# Mutating a minibinder against a KIB1-4 beta-propeller protein

The target was a KIB1-4 beta-propeller domain-containing protein from the Brassicaceae, and the sequence used may represent just one domain.

Target sequence: MSSSSPEDEDCVVAVKFLGPQLSFCRPAQSNPEWTNVRIRNQCFYSSRVMFSEKDEMFCLPGSGGYLIGSWGLHELKDKPKIHRLQFQNLPELTKTKREVLHSCSSTEHLVESRSTGETFLLKWYRKATTRGAVKMKTRALMVFKLEEEGNAVYTRDIGDLRIFLSNSEPFCVPASSFDLYPNSVQLWDFDEFAYVFIDSSGIRTHNLTYVAPYYIPPQNKI

Starting 63-residue minibinder: GIRRRPLPLNPEYSGRVRAYVEELPGDRVAVAVFDYSSGKVIRLTADKPLTDDVSVVVARRRR

Co-folded model of the target and the binder:
Amino acid sequence: MSSSSPEDEDCVVAVKFLGPQLSFCRPAQSNPEWTNVRIRNQCFYSSRVMFSEKDEMFCLPGSGGYLIGSWGLHELKDKPKIHRLQFQNLPELTKTKREVLHSCSSTEHLVESRSTGETFLLKWYRKATTRGAVKMKTRALMVFKLEEEGNAVYTRDIGDLRIFLSNSEPFCVPASSFDLYPNSVQLWDFDEFAYVFIDSSGIRTHNLTYVAPYYIPPQNKI
Amino acid sequence: GIRRRPLPLNPEYSGRVRAYVEELPGDRVAVAVFDYSSGKVIRLTADKPLTDDVSVVVARRRR
């Protein structure tokens, strides 16, 4: 199937499990099949995939956020392009805060804001609880704006944006357009549904008044 | 039985595709992709993955 079909737009779905593979398919094709790409660098073993619309590339941040691996839509079989990041403007942390971050597991997430053209790297720090069933709870969140020359600049201000963060692809919307609090991250995970203001470390439990962003089209054809 | 959890997708990729994580017998996991334009369901199964370590992304070519 080509993009010239009178059907809906040509879509590629990417799936990443824990491990060395990134898998792609075009589900609207008449005979869809998975294309599997092996990723040899171990730093991408637990990576989450994002698609950059402006660059038309699938992107994986490596463990720690020091590297980004990228594949173009037409180059899915090739070795990834590797970009190195340098962290800038890191906050001064108290000894207690450093110890908290060190005790957490961390995951790295890339999100692109279509409205501003900005790309952010988030470091999501979670720790298992010791009460009852084991659950992962957010302890900290760091946001970096990706700039030129591989600079990842720590920021406490993303302006009129809300980032939606989960174990799947994060996305980002203009907060005012959806009547949402700006400068914030919505956490959407198996164990946690909450939001965080980036200029503070406080986590607020979110009452579920609307499951998806207000602008998302309904799924009425299903 | 099979336990199924929806995965949130970027809303800008349309509501035409939905994705779920399915827990399968034998400690296997699958991502099920429902394409409502074709009515097809396509699965990718993995041995011994953790459900928290699955990510799904939908990309569209611009016309």
């Amino acid at each position: 199937m080509s993009s010239s079909s009178p059907e809906d737009e040509d879509c590629v779905v990417a799936v990443k499990f824990l491990g060395p593979q990134l898998s792609f398919c075009r589900p609207a094709q008449s005979n869809p099949e998975w294309t599997n790409v092996r990723i040899r660098n171990q730093c991408f073993y637990s990576s989450r995939v994002m698609f950059s619309e402006k660059d038309e590339m699938f992107c994986l941040p490596g463990s720690g956020g020091y590297l980004i691996g990228s594949w173009g839509l037409h180059e899915l079989k090739d070795k990834p392009k590797i970009h190195r990041l340098q962290f800038q403007n890191l906050p001064e942390l108290t000894k207690t805060k450093r110890e908290v971050l060190h005790s957490c597991s961390s995951t790295e997430h890339l999100v692109e804001s279509r409205s501003t053209g900005e790309t952010f790297l988030l470091k999501w720090y979670r720790k298992a609880t010791t009460r009852g069933a084991v659950k992962m709870k957010t302890r900290a969140l760091m946001v970096f704006k990706l700039e030129e020359e591989g600079n990842a600049v720590y920021t406490r201000d993303i302006g009129d944006l809300r980032i939606f963060l989960s174990n799947s692809e994060p996305f980002c919307v203009p907060a005012s357009s959806f009547d949402l609090y700006p400068n914030s991250v919505q956490l959407w995970d198996f164990d946690e549904f909450a939001y965080v203001f980036i200029d503070s470390s406080g986590i607020r439990t979110h009452n579920l008044t609307y499951v998806a962003p207000y602008y998302i089209p309904p799924q009425n054809k299903i | 039985g099979i336990r199924r959890r929806p995965l949130p997708l970027n809303p800008e990729y349309s509501g035409r595709v939905r994705a779920y994580v399915e827990e399968l017998p034998g400690d296997r996991v699958a991502v099920a992709v429902f394409d409502y334009s074709s009515g097809k369901v396509i699965r990718l199964t993995a041995d011994k993955p953790l459900t928290d370590d699955v990510s799904v992304v939908v990309a569209r070519r611009r016309r």

The site centred on the target strand from Val12 to Phe17, which paired with the binder's fifth strand. Around it lay aromatic target residues, including Trp34, Phe51 and Phe171, and charged ones, including Arg48, Glu53 and Glu169.

All structures and binding changes described here were computed predictions, not measurements. Each round mutated the parent, meaning the best design so far.

## Round 1: N10I

The binder's loop residue Asn10 rested against target Phe171. In the N10I variant, predicted recognition of the target was poorer. The variant could not be placed reliably. Although isoleucine suits an aromatic neighbour, the loop may have needed asparagine's shape or polarity.

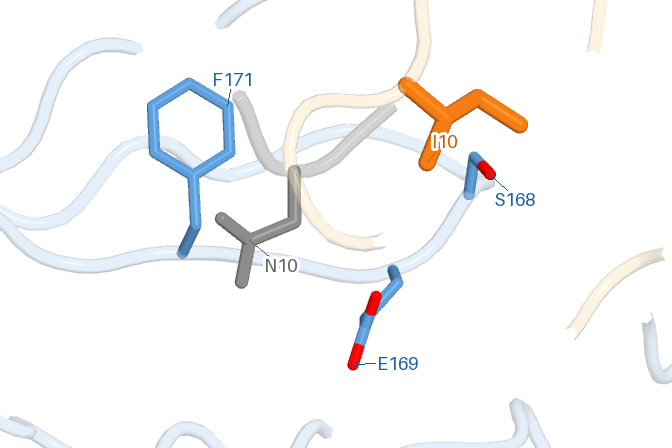
N10I overlaid on the parent's pose near target Ser168, Glu169 and Phe171, with the old side chain gray, the new one orange and target residues blue. These views use one predicted model apiece and draw its polar contacts as dashes; the description keeps to bonds found in a majority of the models.

## Round 2: A30P and A46L

Binder Ala30, in strand 3, had no consistent target contact, while Ala46, in strand 4, touched target Phe17. Together, A30P and A46L made predicted binding weaker. No dependable pose emerged. Proline lacks the backbone NH used in strand pairing, making it a suspect, but neither mutation was tested alone.

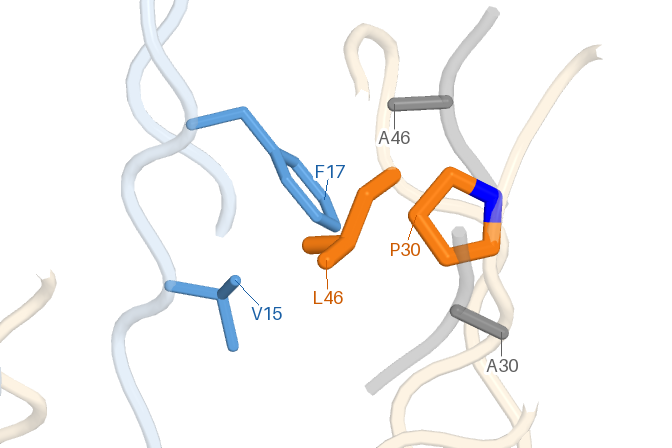
A46L and A30P overlaid on the parent's pose, with target Val15 and Phe17.

## Round 3: V56M and R63N

Val56, in binder strand 5, touched target Val15 and made a backbone hydrogen bond to Ser168. The binder's terminal Arg63 grazed target Ser4. Introducing V56M and R63N was neutral for modelled binding, so the parent stayed. Met56 kept both contacts and reached target Val13, while Asn63 brushed target Glu56. Losses elsewhere may have offset the extra packing.

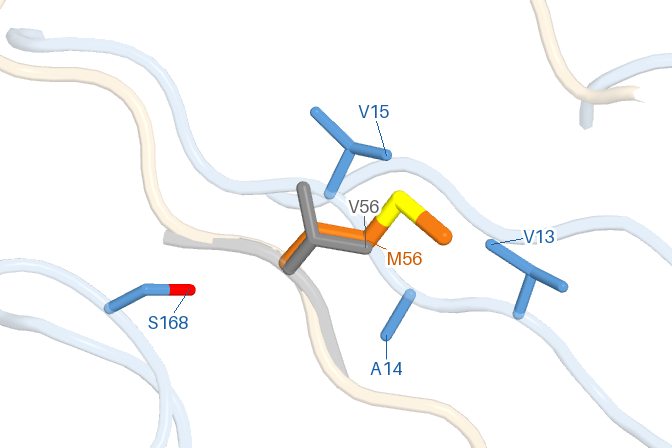
V56M beside target Val13, Val15 and Ser168.

## Round 4: R5L

Arg5, in binder strand 1, lay against target Phe190. For R5L, the prediction was probably no real difference in affinity. Leu5 found no steady partner, suggesting that the original contact was dispensable.

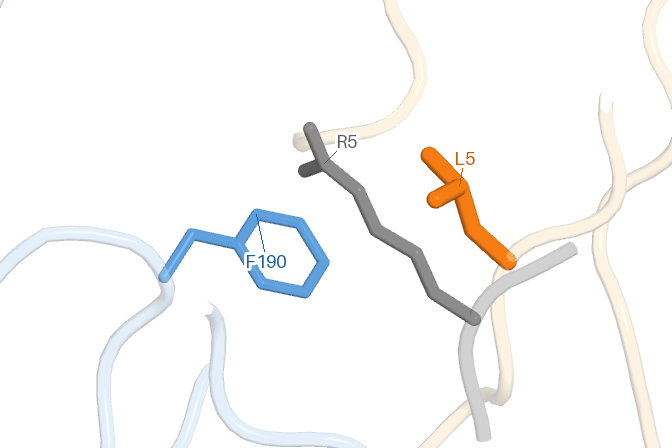
R5L and target Phe190.

## Round 5: R60S

Arg60, in the binder's tail, formed a salt bridge with target Glu9. Modelling R60S suggested unchanged binding. Ser60 only skimmed target Cys11 and Phe51, so the bridge probably contributed little.

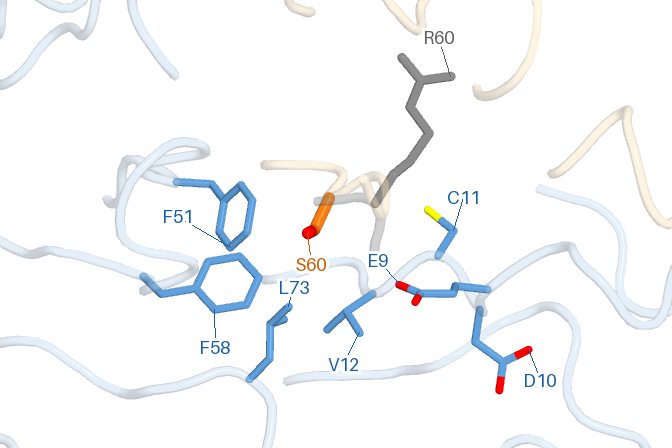
R60S near target Glu9, Cys11 and Phe51.

## Round 6: R18I

Arg18, in binder strand 2, leaned on target Ile222. With R18I, predicted binding dropped. The variant's placement was uncertain, leaving no contacts to explain why.

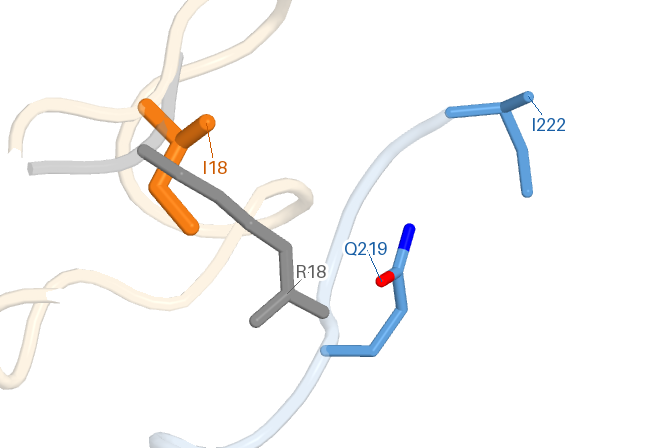
R18I with target Gln219 and Ile222.

## Round 7: V56Q

Binder Val56 sat against target Val15 in the paired strands. In the V56Q variant, computed recognition was poorer, and no trustworthy pose emerged. Since methionine had been tolerated here, glutamine's polarity was a likelier problem than its length.

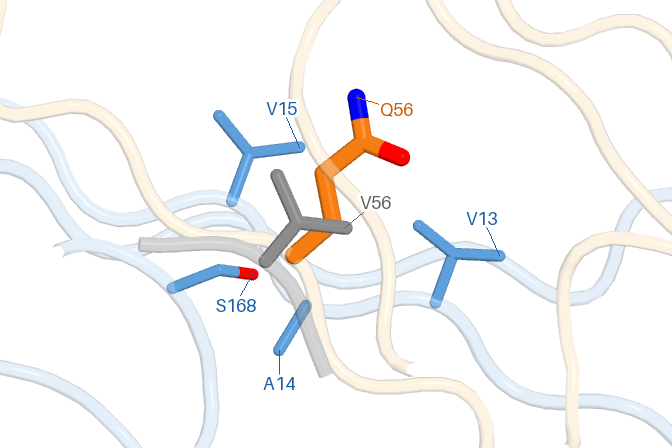
V56Q beside target Val13, Val15 and Ser168.

## Round 8: P11M and L44W

The binder's loop residue Pro11 touched target Phe171 and Ile216, and its strand 4 residue Leu44 nestled among target Val15, Phe17 and Trp34. P11M with L44W made predicted binding weaker. The complex was poorly defined. Tryptophan may have crowded the patch, or losing proline may have loosened the loop.

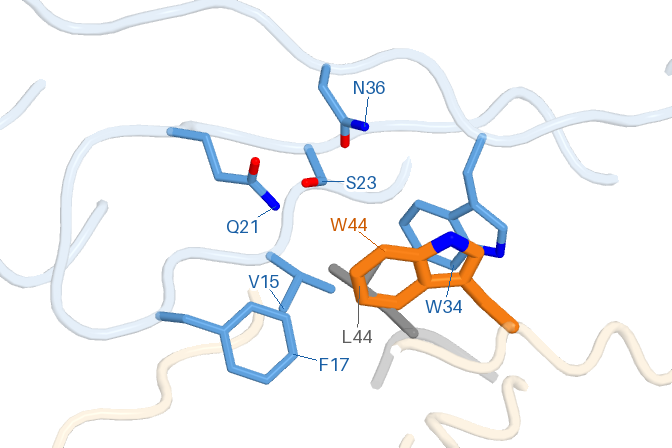
L44W among target Val15, Phe17 and Trp34.

## Round 9: N10L and A59G

Binder Asn10 contacted target Phe171. Ala59, in binder strand 5, paired with target Val12 through the backbone and touched Phe51 and Phe58. Introducing N10L and A59G was a setback for modelled binding, with no clear docking arrangement. Glycine removes a packing methyl group and favors strands less, but replacing Asn10 had already hurt, so either could have been responsible.

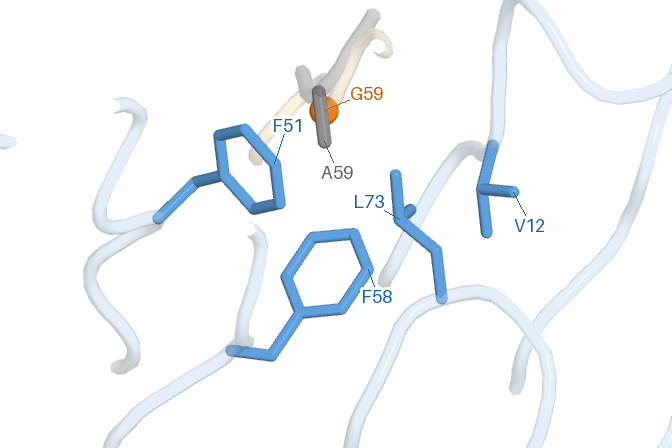
A59G near target Val12, Phe51 and Phe58.

## Round 10: Y13R

The parent was still the starting design, whose loop residue Tyr13 hydrogen-bonded to target Glu53. Modelling Y13R suggested far better binding, and the variant became the parent.

Arg13 formed salt bridges with target Glu53 and Glu169 and lay against Phe51. The binder's Glu12 also no longer sat close to the like-charged target Glu53. Arginine probably suited this spot because its positive tip could engage both acids while its long side chain covered the aromatic ring.

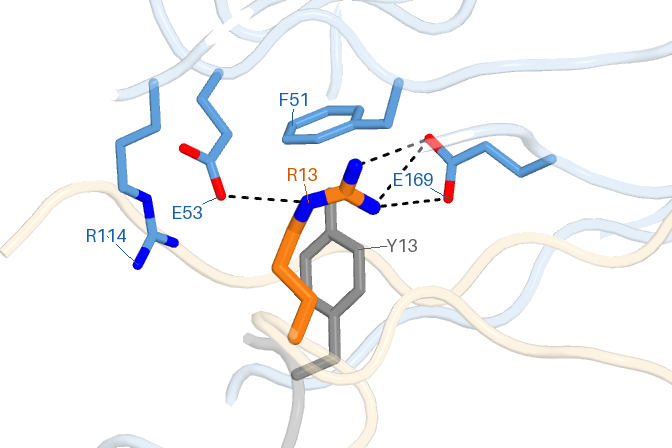
Y13R with target Phe51, Glu53 and Glu169.

## Round 11: Y36K and K40R

The binder's loop residue Tyr36 touched target Ile222, and its strand 4 residue Lys40 hydrogen-bonded to the target backbone at Gln29 and Ser30. With Y36K and K40R, predicted binding held steady, and neither was kept. Lys36 had no lasting contact, while Arg40 retained the Ser30 bond and touched target Pro32, apparently standing in for lysine.

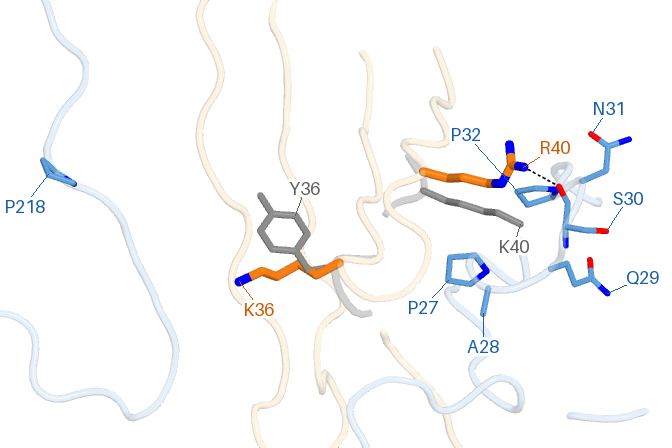
K40R and Y36K with target Gln29, Ser30 and Pro32.

## Round 12: R43M

Arg43, in binder strand 4, made a backbone hydrogen bond to target Trp34. In the R43M variant, predicted recognition was poorer. Met43 kept that bond, so the contacts did not explain the loss.

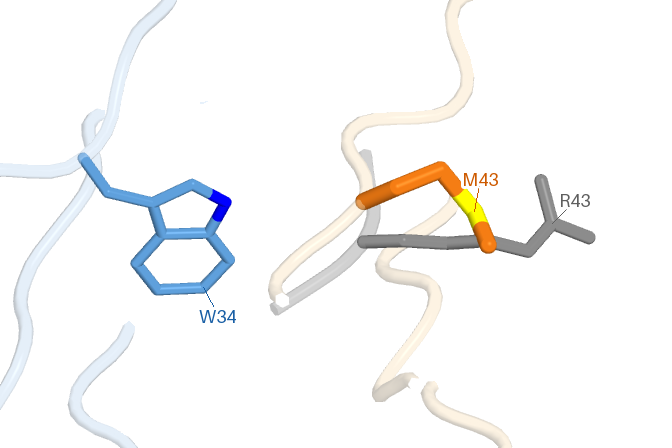
R43M beside target Trp34.

## Round 13: Y36F and R60S

In this parent, binder Tyr36 and Arg60 touched target Ile222 and Cys11, respectively. Y36F with R60S made computed binding weaker. Phe36 lost its partner, and Ser60 only grazed target Asp10 and Cys11. The cause was unclear, since R60S and the loss of the Ile222 contact had each been tolerated earlier.

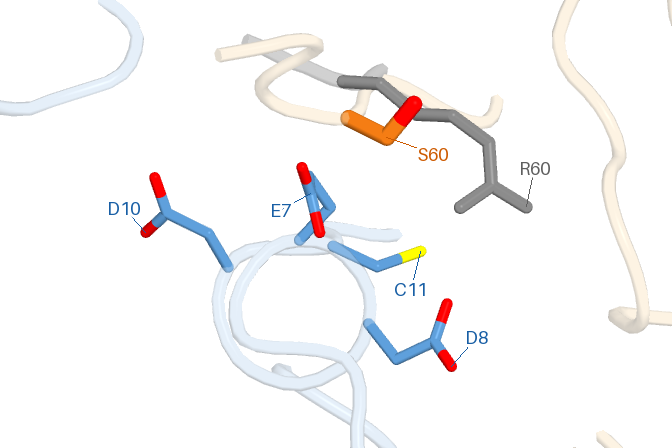
R60S near target Asp8, Asp10 and Cys11.

## Round 14: N10I and D35L

Binder Asn10 met target Phe171, and Asp35, in binder strand 3, met target Pro27. Introducing N10I and D35L was a large setback for predicted binding, and the binder had no reliable placement. N10I probably contributed, given round 1, but the share due to D35L was unknown.

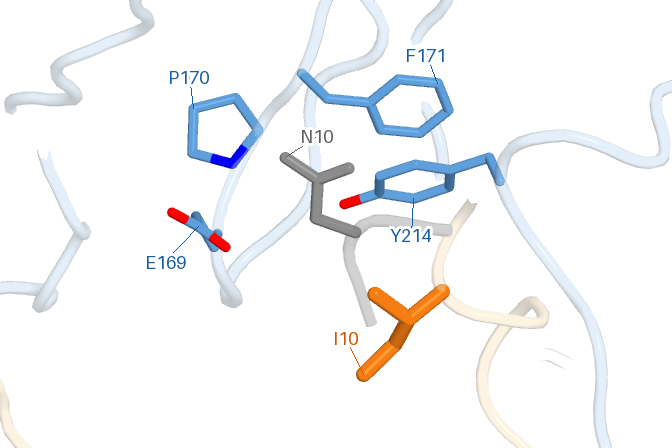
N10I overlaid on the parent's pose near target Pro170, Phe171 and Tyr214.

## Round 15: I42Q and A46V

On binder strand 4, Ile42 touched target Pro27, Pro32 and Trp34, while Ala46 touched target Phe17. For I42Q with A46V, the prediction was a probable gain in affinity, and both joined Y13R in the parent.

Gln42 preserved isoleucine's contacts, reached target Cys25 and hydrogen-bonded to the target backbone at Arg26 and Pro27. Val46 stayed on Phe17. The amide may have anchored the target loop, while valine, a good strand former, may have fitted the ring more snugly. Neither effect was isolated.

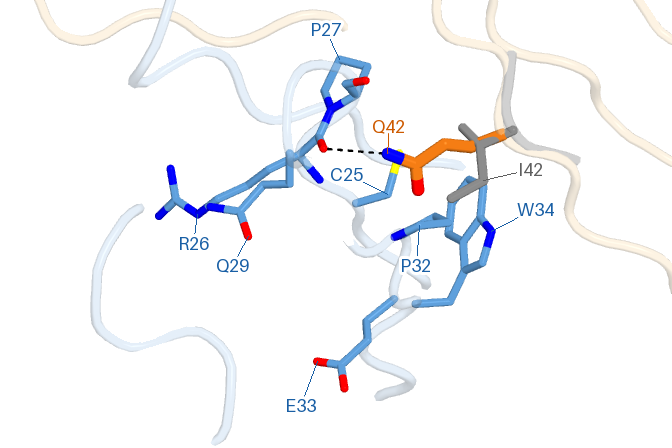
I42Q among target Cys25, Arg26, Pro27, Pro32 and Trp34.

## Round 16: E12L and R60P

The binder's loop residue Glu12 touched target Arg114 and made a backbone hydrogen bond to it. Binder Arg60 formed a salt bridge with target Asp8 and touched Cys11. Modelling E12L with R60P suggested unchanged binding, so the parent stayed.

The pose shifted. Leu12 kept the backbone bond and met target Val173, while Pro60 met target Phe51 and Glu53. Binder strand 3 lost packing against target Val13 and Phe17, perhaps cancelling any gain.

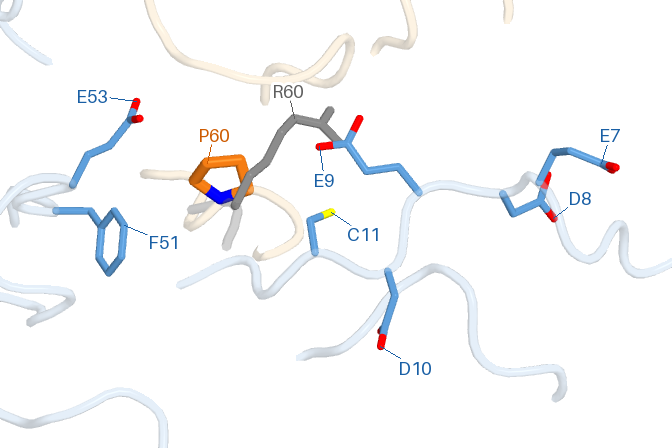
R60P near target Asp8, Cys11, Phe51 and Glu53.

## What this target wants from a binder

The best design carried Y13R, I42Q and A46V. It had a confidently modelled interface and was predicted to bind far better than the start.

Final sequence: GIRRRPLPLNPERSGRVRAYVEELPGDRVAVAVFDYSSGKVQRLTVDKPLTDDVSVVVARRRR

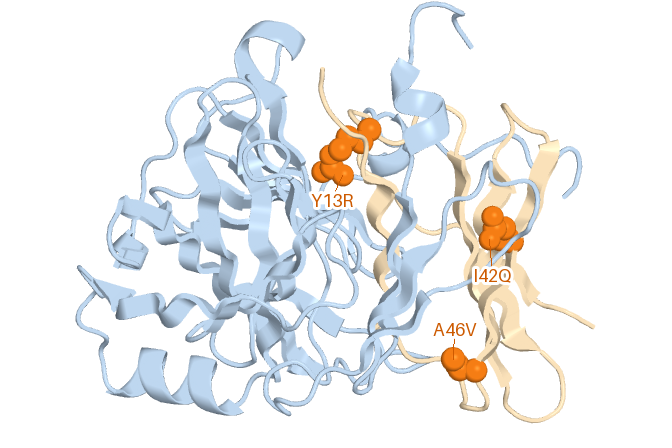
The final complex, with the target pale blue, the binder pale orange and the Y13R, I42Q and A46V side chains as orange spheres.

The predictions favored a binder whose fifth strand paired with the target's backbone, supported by nonpolar side chains. Binder positions 31, 44, 46 and 56 covered the target's Val15 and Phe17 patch, while positions 57 and 59 met target Phe51 and Phe58. The clearest preference was for arginine at binder position 13, facing target Glu53 and Glu169. Glutamine at 42 and valine at 46 were favored as a pair.

The predictions argued against hydrophobic replacements for binder Asn10, Arg18 and Arg43, and against glutamine at 56. Proline at 30, tryptophan at 44 and glycine at 59 were also suspect, although each was tested only alongside another mutation.